# Shaping a minibinder against a nuclear transport factor 2 family protein

The target was a nuclear transport factor 2 family protein from Actinomycetota, possibly a single domain of it: MSEELQRIEEEWAAAVAASDVQAAGRILADDFVLTSSGGVSEHMPRDEWLAALTALDTRSLECADVYARELGDVAVVRARLRWEATMGDRDLSGEYLVADVFQRDGGRWKAAWRISTRLP

The starting design was a 72-residue minibinder: MSEEEKRRAFLELAARFAEEVRRQFMEKFGGRGISPRVLEEALEIVLPEAIEMIREAVERGATAEDIEATLV

Here is the predicted structure of the unmutated complex.
Amino acid sequence: MSEELQRIEEEWAAAVAASDVQAAGRILADDFVLTSSGGVSEHMPRDEWLAALTALDTRSLECADVYARELGDVAVVRARLRWEATMGDRDLSGEYLVADVFQRDGGRWKAAWRISTRLP
Amino acid sequence: MSEEEKRRAFLELAARFAEEVRRQFMEKFGGRGISPRVLEEALEIVLPEAIEMIREAVERGATAEDIEATLV
């Protein structure tokens, strides 16, 4: 198990909870995308995703059940997220599963892809 | 739609999503100097995880209409 990748997932969740665009941006690769399993072919690129953080009212985002597998310079991480958040009148609160693909570059893990699914 | 029709449509969505994940994974990571063996191993982890995430949603009662685009 990679304690480093577990800490990074926790740091990512904390950055979202604080609406800290700079902290989140340091975790993301330049070509990061988020892919939603429910919106077929919907891919949100890095800068659009970061801009969305300022429109969200996140009260908490907890990261649990982190499981990481390192494959040299690539890693795949699964986590469960519990998110308490609204955006305007939309309630986004609930449980989410994510699968994240990281690539190590220059000694740092950068998130290049998140695949996300909201649980009922 | 009947319950069975909704389940079949959802499982078909999961299969299509898995094919899209495979295609995009290779397009996104194939030109980064990562060995083909590492890419294959990573894909063998990502694909089952993507399918399992949809499977867990279905087990909790989700239908294709219930699954929404996510922001996290």

The site was mostly a face of the target's β-sheet. The binder laid two helices across it, the first over target Trp113 and Ile115, the second running from target Leu71 and Val76 toward Arg80 and Leu119. Its C-terminal tail reached in among target Trp83, Tyr96 and their neighbors. All structures and binding effects described here came from computer modelling, not from experiment.

## Phenylalanine in place of Glu41, leucine in place of Met53

Both changes lay in the binder's second helix, where Glu41 had touched target Leu71 and Met53 had spread over target Leu97, Val98, Ala99, Ile115 and Thr117. Predicted binding was greatly reduced. The mutant could not be placed reliably on the target, so there were no contacts to explain the loss. The starting design was kept.

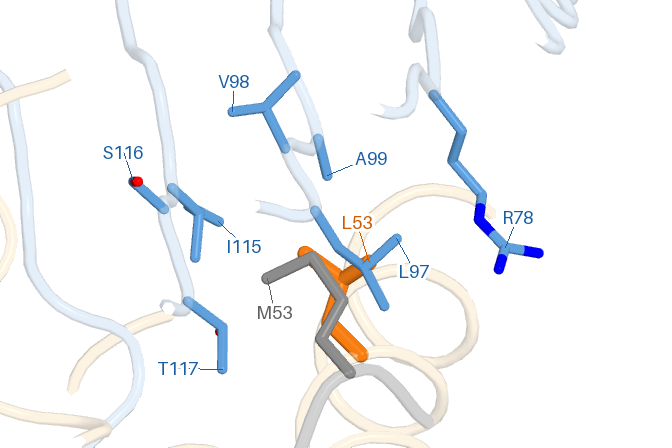
Leucine in place of Met53 near target Leu97, Ile115 and Thr117, with the old side chain gray, the new one orange and target residues blue. Each close-up shows one of several predicted models, with close polar atoms joined by dashes; the text goes by what most predictions agree on, which may be fewer bonds.

## Alanine in place of Glu56, isoleucine in place of Leu71

Glu56, in the binder's second helix, had formed a salt bridge with target Arg80. Binder Leu71, in the tail, had rested against target Met44, Trp83 and Met87. The pair was predicted to be harmful and was dropped. Alanine could not make the salt bridge, while isoleucine kept a backbone hydrogen bond to target Trp49 but, of the three neighbors, only Met87. Either loss could have mattered.

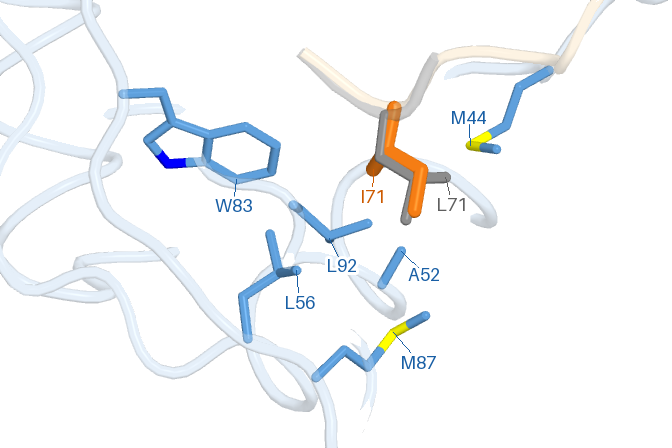
Isoleucine in place of binder Leu71, with target Met44, Trp83 and Met87.

## Isoleucine in place of Phe17, histidine in place of Leu71

Phe17, in the binder's first helix, had covered target Thr35 to Ser37 and Ile115, and binder Leu71 had made the tail contacts just described. Predicted binding was essentially unchanged, and the starting design stayed. Ile17 met target Ser37 and Val40, and His71 found no lasting partner. A new hydrogen bond from binder Glu20 to target His43 may have compensated, but neither original side chain seemed indispensable here.

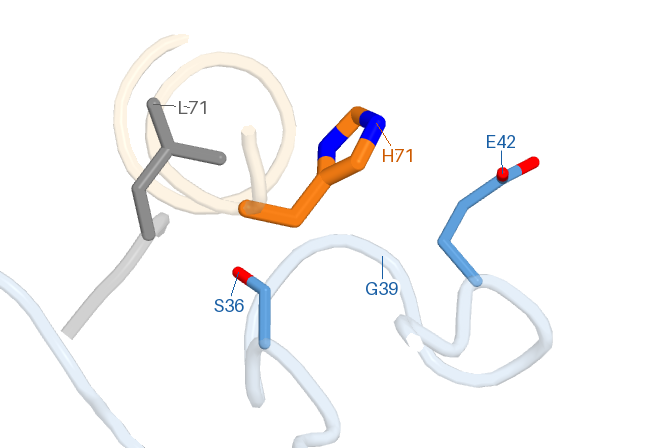
Histidine in place of binder Leu71 near target Ser36, Gly39 and Glu42, with the old binder overlaid on the new pose.

## Methionine in place of Arg32, leucine in place of Ile45

From the loop between the binder's helices, Arg32 had made a salt bridge to target Asp31 and a hydrogen bond to Gln103. Binder Ile45 had lain against target Arg69, Leu71 and Val76. This mutant had reduced predicted binding and was set aside. Leu45 kept the same partners, whereas Met32 merely touched target Gln103, so the lost polar bonds were the likelier cause.

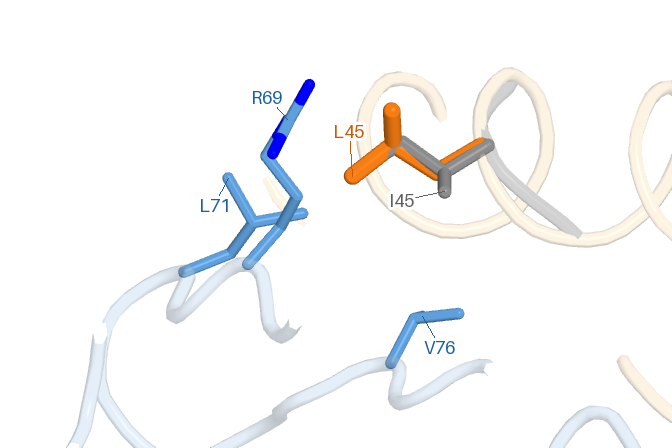
Leucine in place of Ile45, with target Arg69, Leu71 and Val76.

## Leucine in place of Ala57, phenylalanine in place of Arg60

Near the end of the binder's second helix, Ala57 had grazed the target's last residues. Binder Arg60 had paired with target Glu95 and touched Leu119 and Pro120, though it sat close to the like charge of Arg80. The changes were predicted to be very harmful and were not kept. Both new side chains settled against target Pro120, apparently a poor exchange for the salt bridge.

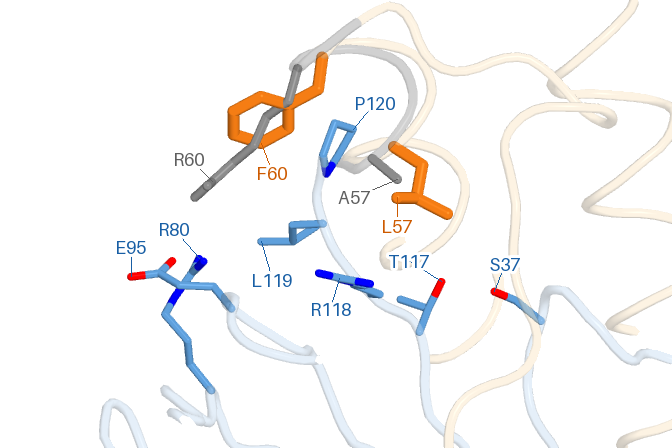
Leucine in place of Ala57 and phenylalanine in place of Arg60, with target Arg80, Glu95, Leu119 and Pro120.

## Valine in place of Glu20, isoleucine in place of Val72

Glu20, in the binder's first helix, had only brushed target His43. Val72, its last residue, had sat in a pocket formed by target Leu61, Leu81, Trp83 and Tyr96. Predicted binding improved greatly, and this became the best design so far.

Val20 gained a nonpolar contact with target Val40. Ile72 traded target Leu81 for Val16, and its backbone hydrogen-bonded to Arg114. The extra carbon probably filled the pocket better, though the two changes could not be credited separately.

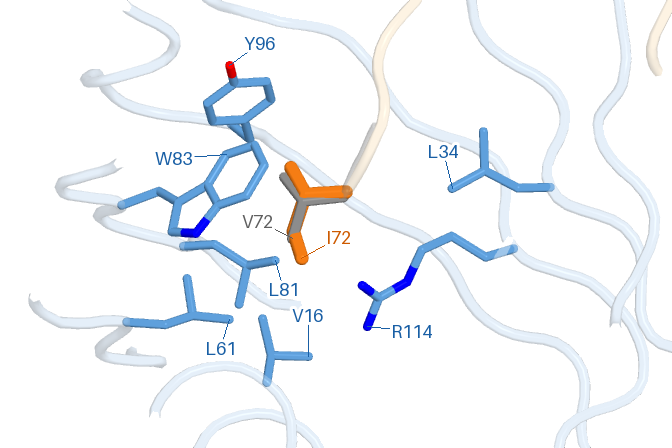
Isoleucine in place of Val72, among target Val16, Leu61, Trp83, Tyr96 and Arg114.

## Tryptophan in place of Phe29, tryptophan in place of Val38

Phe29, ending the binder's first helix, had nestled against target Val101, Ala112 and Trp113, and binder Val38 had touched target Val74. Against the new best design, predicted binding was reduced, and the mutant was discarded. Trp29 gave up target Val101 and Ala112 and hydrogen-bonded to Gln103, which binder Arg32 no longer did. Trp38 gained no partner. The larger rings probably fitted this edge poorly.

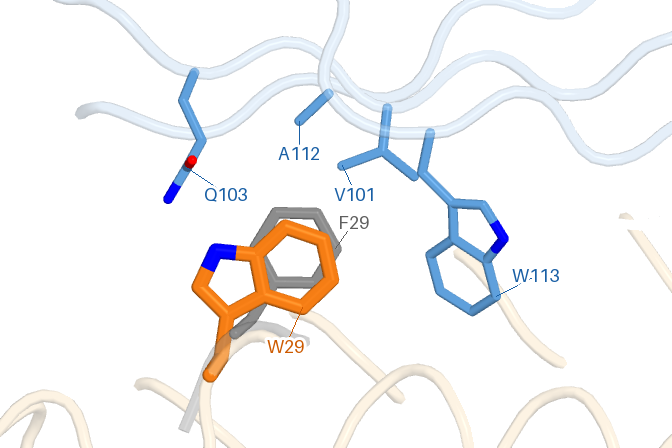
Tryptophan in place of Phe29, with target Val101, Gln103, Ala112 and Trp113.

## Aspartate in place of Phe25, phenylalanine in place of Leu71

Phe25, in the binder's first helix, had leaned on target Trp113, and binder Leu71 on target Met44 and Met87. A large reduction in predicted binding ruled this mutant out. Phe71 kept its neighbors and added target Arg90 and Leu92, but Asp25 held no contact. Putting a charge where a ring had covered the tryptophan seemed the more probable fault.

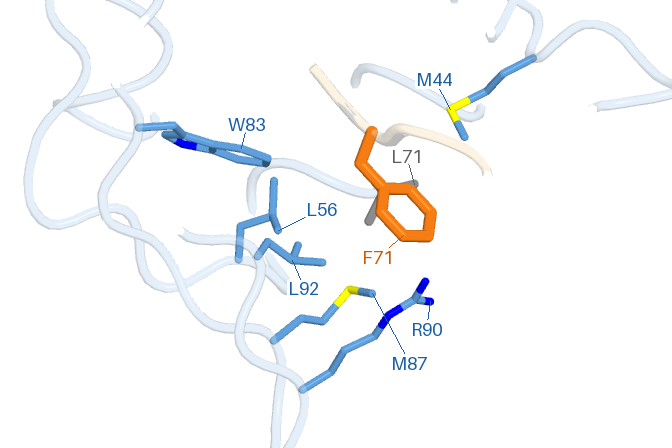
Phenylalanine in place of binder Leu71, with target Met44, Met87, Arg90 and Leu92.

## Leucine in place of Val21, tyrosine in place of Glu41

Val21, in the binder's first helix, had sat over target Trp113 and Ile115, and binder Glu41 beside target Leu71. Together the changes were predicted to be harmful, and neither was retained. Leu21 kept both partners, Tyr41 hardly reached the target, and binder Gln24 lost a hydrogen bond to target Thr35. These small differences gave no clear explanation.

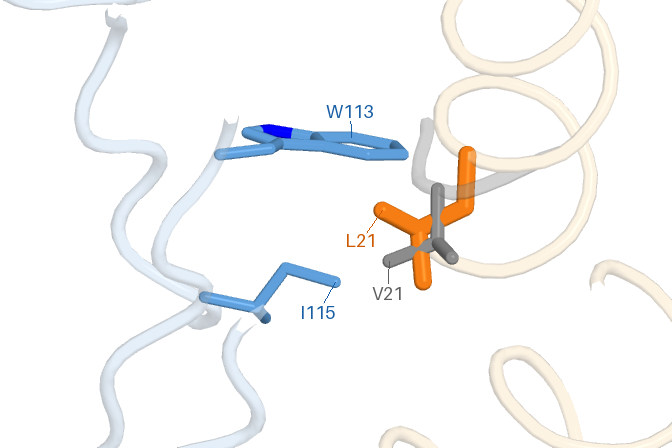
Leucine in place of Val21, with target Trp113 and Ile115.

## Isoleucine in place of Ala50, valine in place of Ile72

Ala50, midway along the binder's second helix, had just reached target Ile115, while binder Ile72 had occupied the tail pocket. Predicted binding was sharply reduced, so the best design so far stood. Ile50 pressed on target Ile115, which binder Val21 no longer touched, and the restored Val72 lost target Val16 and Leu61. Crowding in the middle, a looser pocket or both could have been responsible.

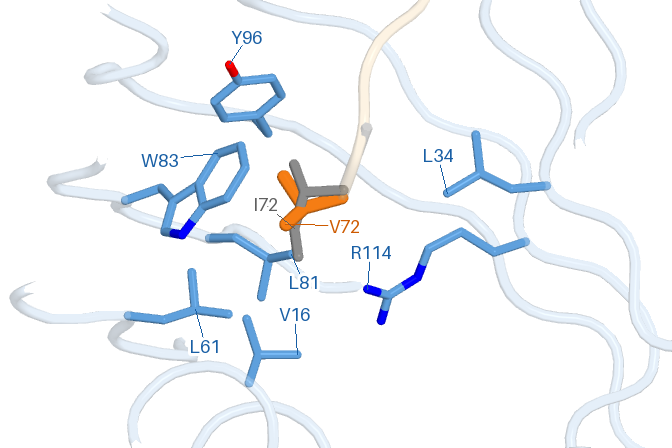
Valine in place of Ile72, with target Val16, Leu61, Leu81, Trp83 and Tyr96.

## Leucine in place of Phe17, phenylalanine in place of Glu56

Binder Phe17 had contacted target Ser36, Ser37 and Ile115. Binder Glu56 had paired with target Arg80 beside Leu97 and Leu119. This combination reduced predicted binding and went no further. Leu17 met target Ser37 and Val40, as the tolerated isoleucine had, and Phe56 kept only target Leu97. Suspicion therefore fell more on the missing salt bridge.

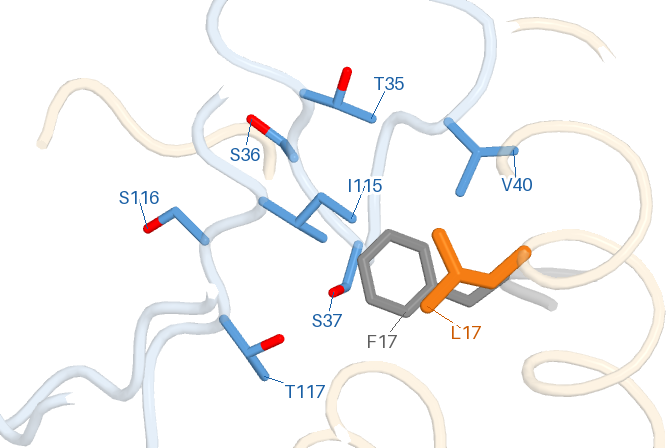
Leucine in place of Phe17, with target Ser36, Ser37, Val40 and Ile115.

## Leucine in place of Glu68, isoleucine in place of Leu71

In the binder's tail, Glu68 had formed a salt bridge with target Arg118, and Leu71 had touched target Met44 and Met87. The mutant was dropped because predicted binding was reduced. Ile71 kept those neighbors and added target Leu56, while Leu68 only skimmed target Ser36 and Gly38. The lost charge pair was the most evident cost.

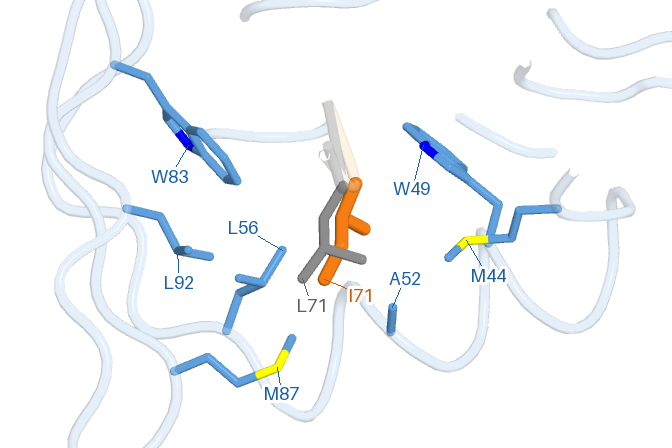
Isoleucine in place of binder Leu71, with target Met44, Trp49, Leu56 and Met87.

## Leucine in place of Ile45, valine in place of Glu49

One turn apart on the binder's second helix, Ile45 had touched target Arg69, Leu71 and Val76, and Glu49 had paired with target Arg78. These changes were predicted to be harmful and were left behind. Leu45 lost target Leu71. Val49 reached target Leu97 to Ala99 and Ile115, but the salt bridge was gone and binder Phe17 lost its contacts. The new nonpolar contacts may have come at the price of a poorer overall fit.

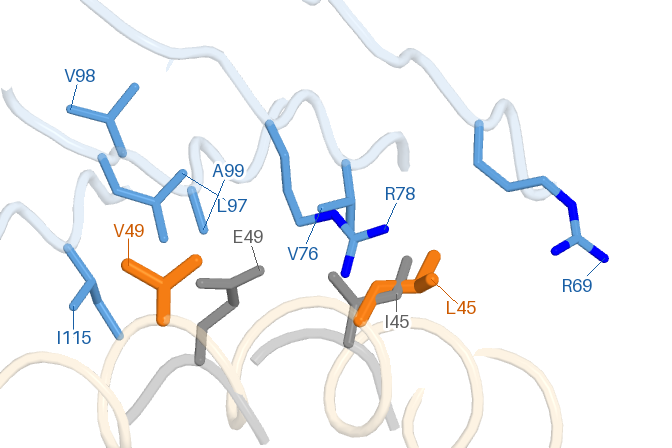
Leucine in place of Ile45 and valine in place of Glu49 near target Arg69, Val76, Arg78 and Ile115, with the old binder overlaid on the new pose.

## Threonine in place of Phe25, glutamate in place of Ile45

Binder Phe25 had covered target Trp113, and binder Ile45 the patch at target Arg69, Leu71 and Val76. Predicted binding was much reduced, and the mutant was rejected. Glu45 gained a salt bridge to target Arg69, though it brought a charge onto nonpolar residues. Thr25, like the earlier aspartate, failed to hold the target, again suggesting that Trp113 needed a large hydrophobic partner.

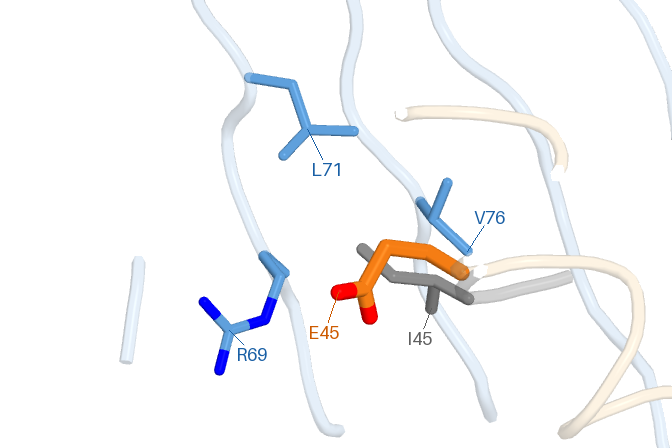
Glutamate in place of Ile45, with target Arg69, Leu71 and Val76.

## Lysine in place of Gln24, histidine in place of Arg60

Gln24, in the binder's first helix, had hydrogen-bonded to target Thr35, and binder Arg60 had paired with target Glu95. With both replaced, predicted binding was reduced, so neither change was adopted. Lys24 lay against target His43 and Trp113, and His60 touched only target Leu119. Each had surrendered a polar bond, which plausibly accounted for the result.

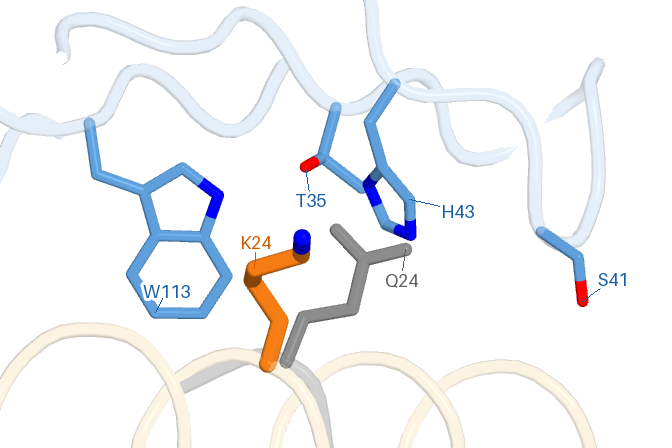
Lysine in place of Gln24, with target Thr35, His43 and Trp113.

## Asparagine in place of Val20, methionine in place of Arg60

Binder Val20 had touched target Val40, and binder Arg60 had reached target Glu95, Leu119 and Pro120. The pair was predicted to be strongly harmful and was discarded. Asn20 made no persistent contact. Met60 preserved the nonpolar contacts without the salt bridge, hinting that arginine's charge mattered, although losing the valine could have contributed as much.

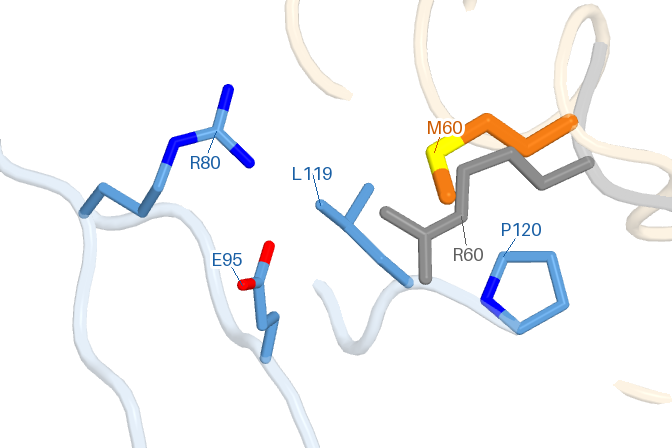
Methionine in place of Arg60, with target Arg80, Glu95, Leu119 and Pro120.

## Phenylalanine in place of Ala42, methionine in place of Ile72

Ala42, in the binder's second helix, had lightly touched target Leu71, Val74 and Val76, and binder Ile72 had filled the tail pocket. Predicted binding was heavily reduced, leaving the best design so far in place. The binder shifted: Phe42 spread across target Val76, Ala99, Val101, Trp113 and Ile115, Met72 left the pocket, and binder Phe17 lost its partners. The ring may have wedged the helices out of position.

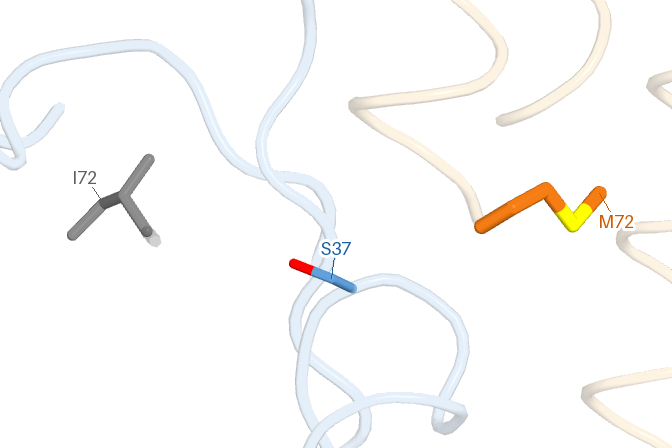
Methionine in place of Ile72 near target Ser37, with the old binder overlaid on the new pose.

## Arginine in place of Pro48, glutamine in place of Met53

In the binder's second helix, Pro48 had made no regular target contact, and Met53 had lain across target Leu97 to Ala99, Ile115 and Thr117. The changes were predicted to be helpful, and this mutant became the best design so far.

Gln53 hydrogen-bonded to the backbone of target Leu97, Ile115 and Thr117, and to the Thr117 side chain. Its amide apparently satisfied polar groups that methionine had only covered. Arg48 stayed clear of the target, but removing a proline may have steadied the helix, and binder Glu41 gained a salt bridge to target Arg69. Either change could have contributed.

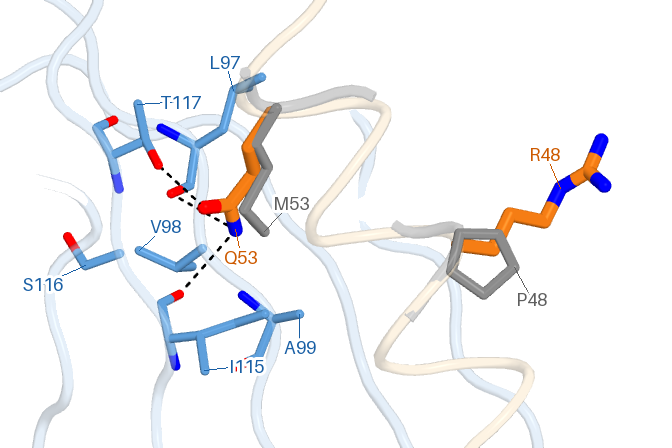
Glutamine in place of Met53, with target Leu97, Ile115 and Thr117.

## Serine in place of Ala69, tryptophan in place of Ile72

In the binder's tail, Ala69 had grazed target Ser36, Gly38 and Gly39, and Ile72 had contacted target Val16, Leu61, Trp83 and Tyr96. Predicted binding was reduced, and the changes were not kept. Ser69 added nothing. Trp72 retained target Trp83 but otherwise turned toward Met44, Trp49, Met87 and their neighbors, probably because it was too large for isoleucine's niche.

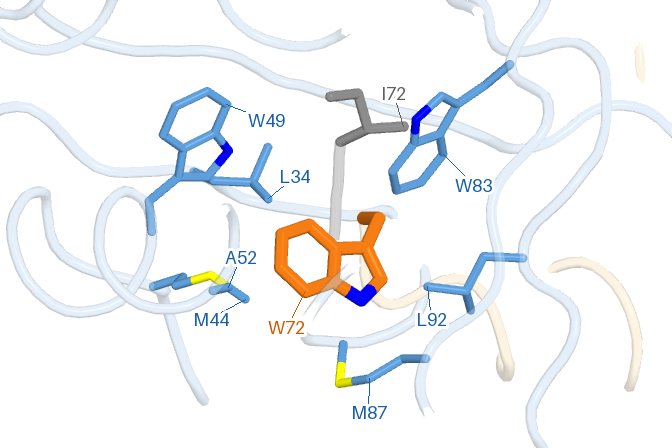
Tryptophan in place of Ile72, with target Met44, Trp49, Trp83, Met87 and Leu92.

## The best design and what the target wants

The best design overall carried valine in place of Glu20, arginine in place of Pro48, glutamine in place of Met53 and isoleucine in place of Val72: MSEEEKRRAFLELAARFAEVVRRQFMEKFGGRGISPRVLEEALEIVLREAIEQIREAVERGATAEDIEATLI

Its predicted binding was greatly improved over the start, and its interface was modelled with confidence.

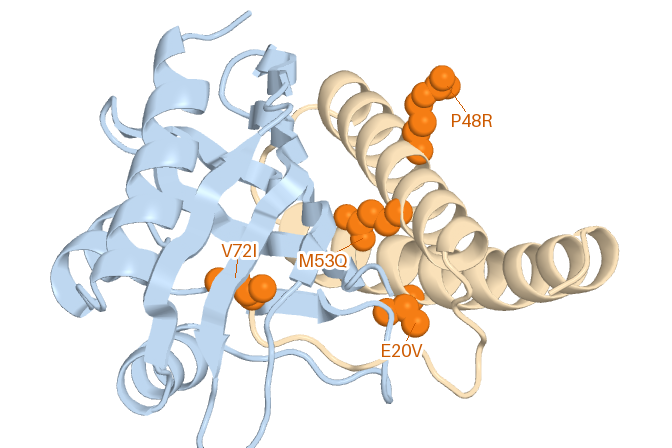
The final complex, with the target pale blue, the binder pale orange and the side chains that differ from the start as orange spheres.

Because changes always came in pairs, the preferences at single positions remained inferences. The predictions favored a hydrophobic first helix, with binder Val21, Phe25 and Phe29 around target Trp113, and valine at position 20. On the second helix they favored Ile45 over target Leu71 and Val76, and a glutamine at 53 to hydrogen-bond with the target's strands. In the tail they favored isoleucine at 72, a mid-sized branched side chain for the pocket at target Val16, Leu61, Trp83 and Tyr96. Binder positions 17 and 71 looked more forgiving.

Around this core, the predictions favored complementary charges: binder Arg32 and Arg60 opposite target Asp31 and Glu95, and binder Glu49, Glu56 and Glu68 by target Arg78, Arg80 and Arg118. They argued against giving up those charges, against small polar residues at binder position 25, and against added bulk at 29, 42, 50 or 72, even where a larger side chain touched more of the target.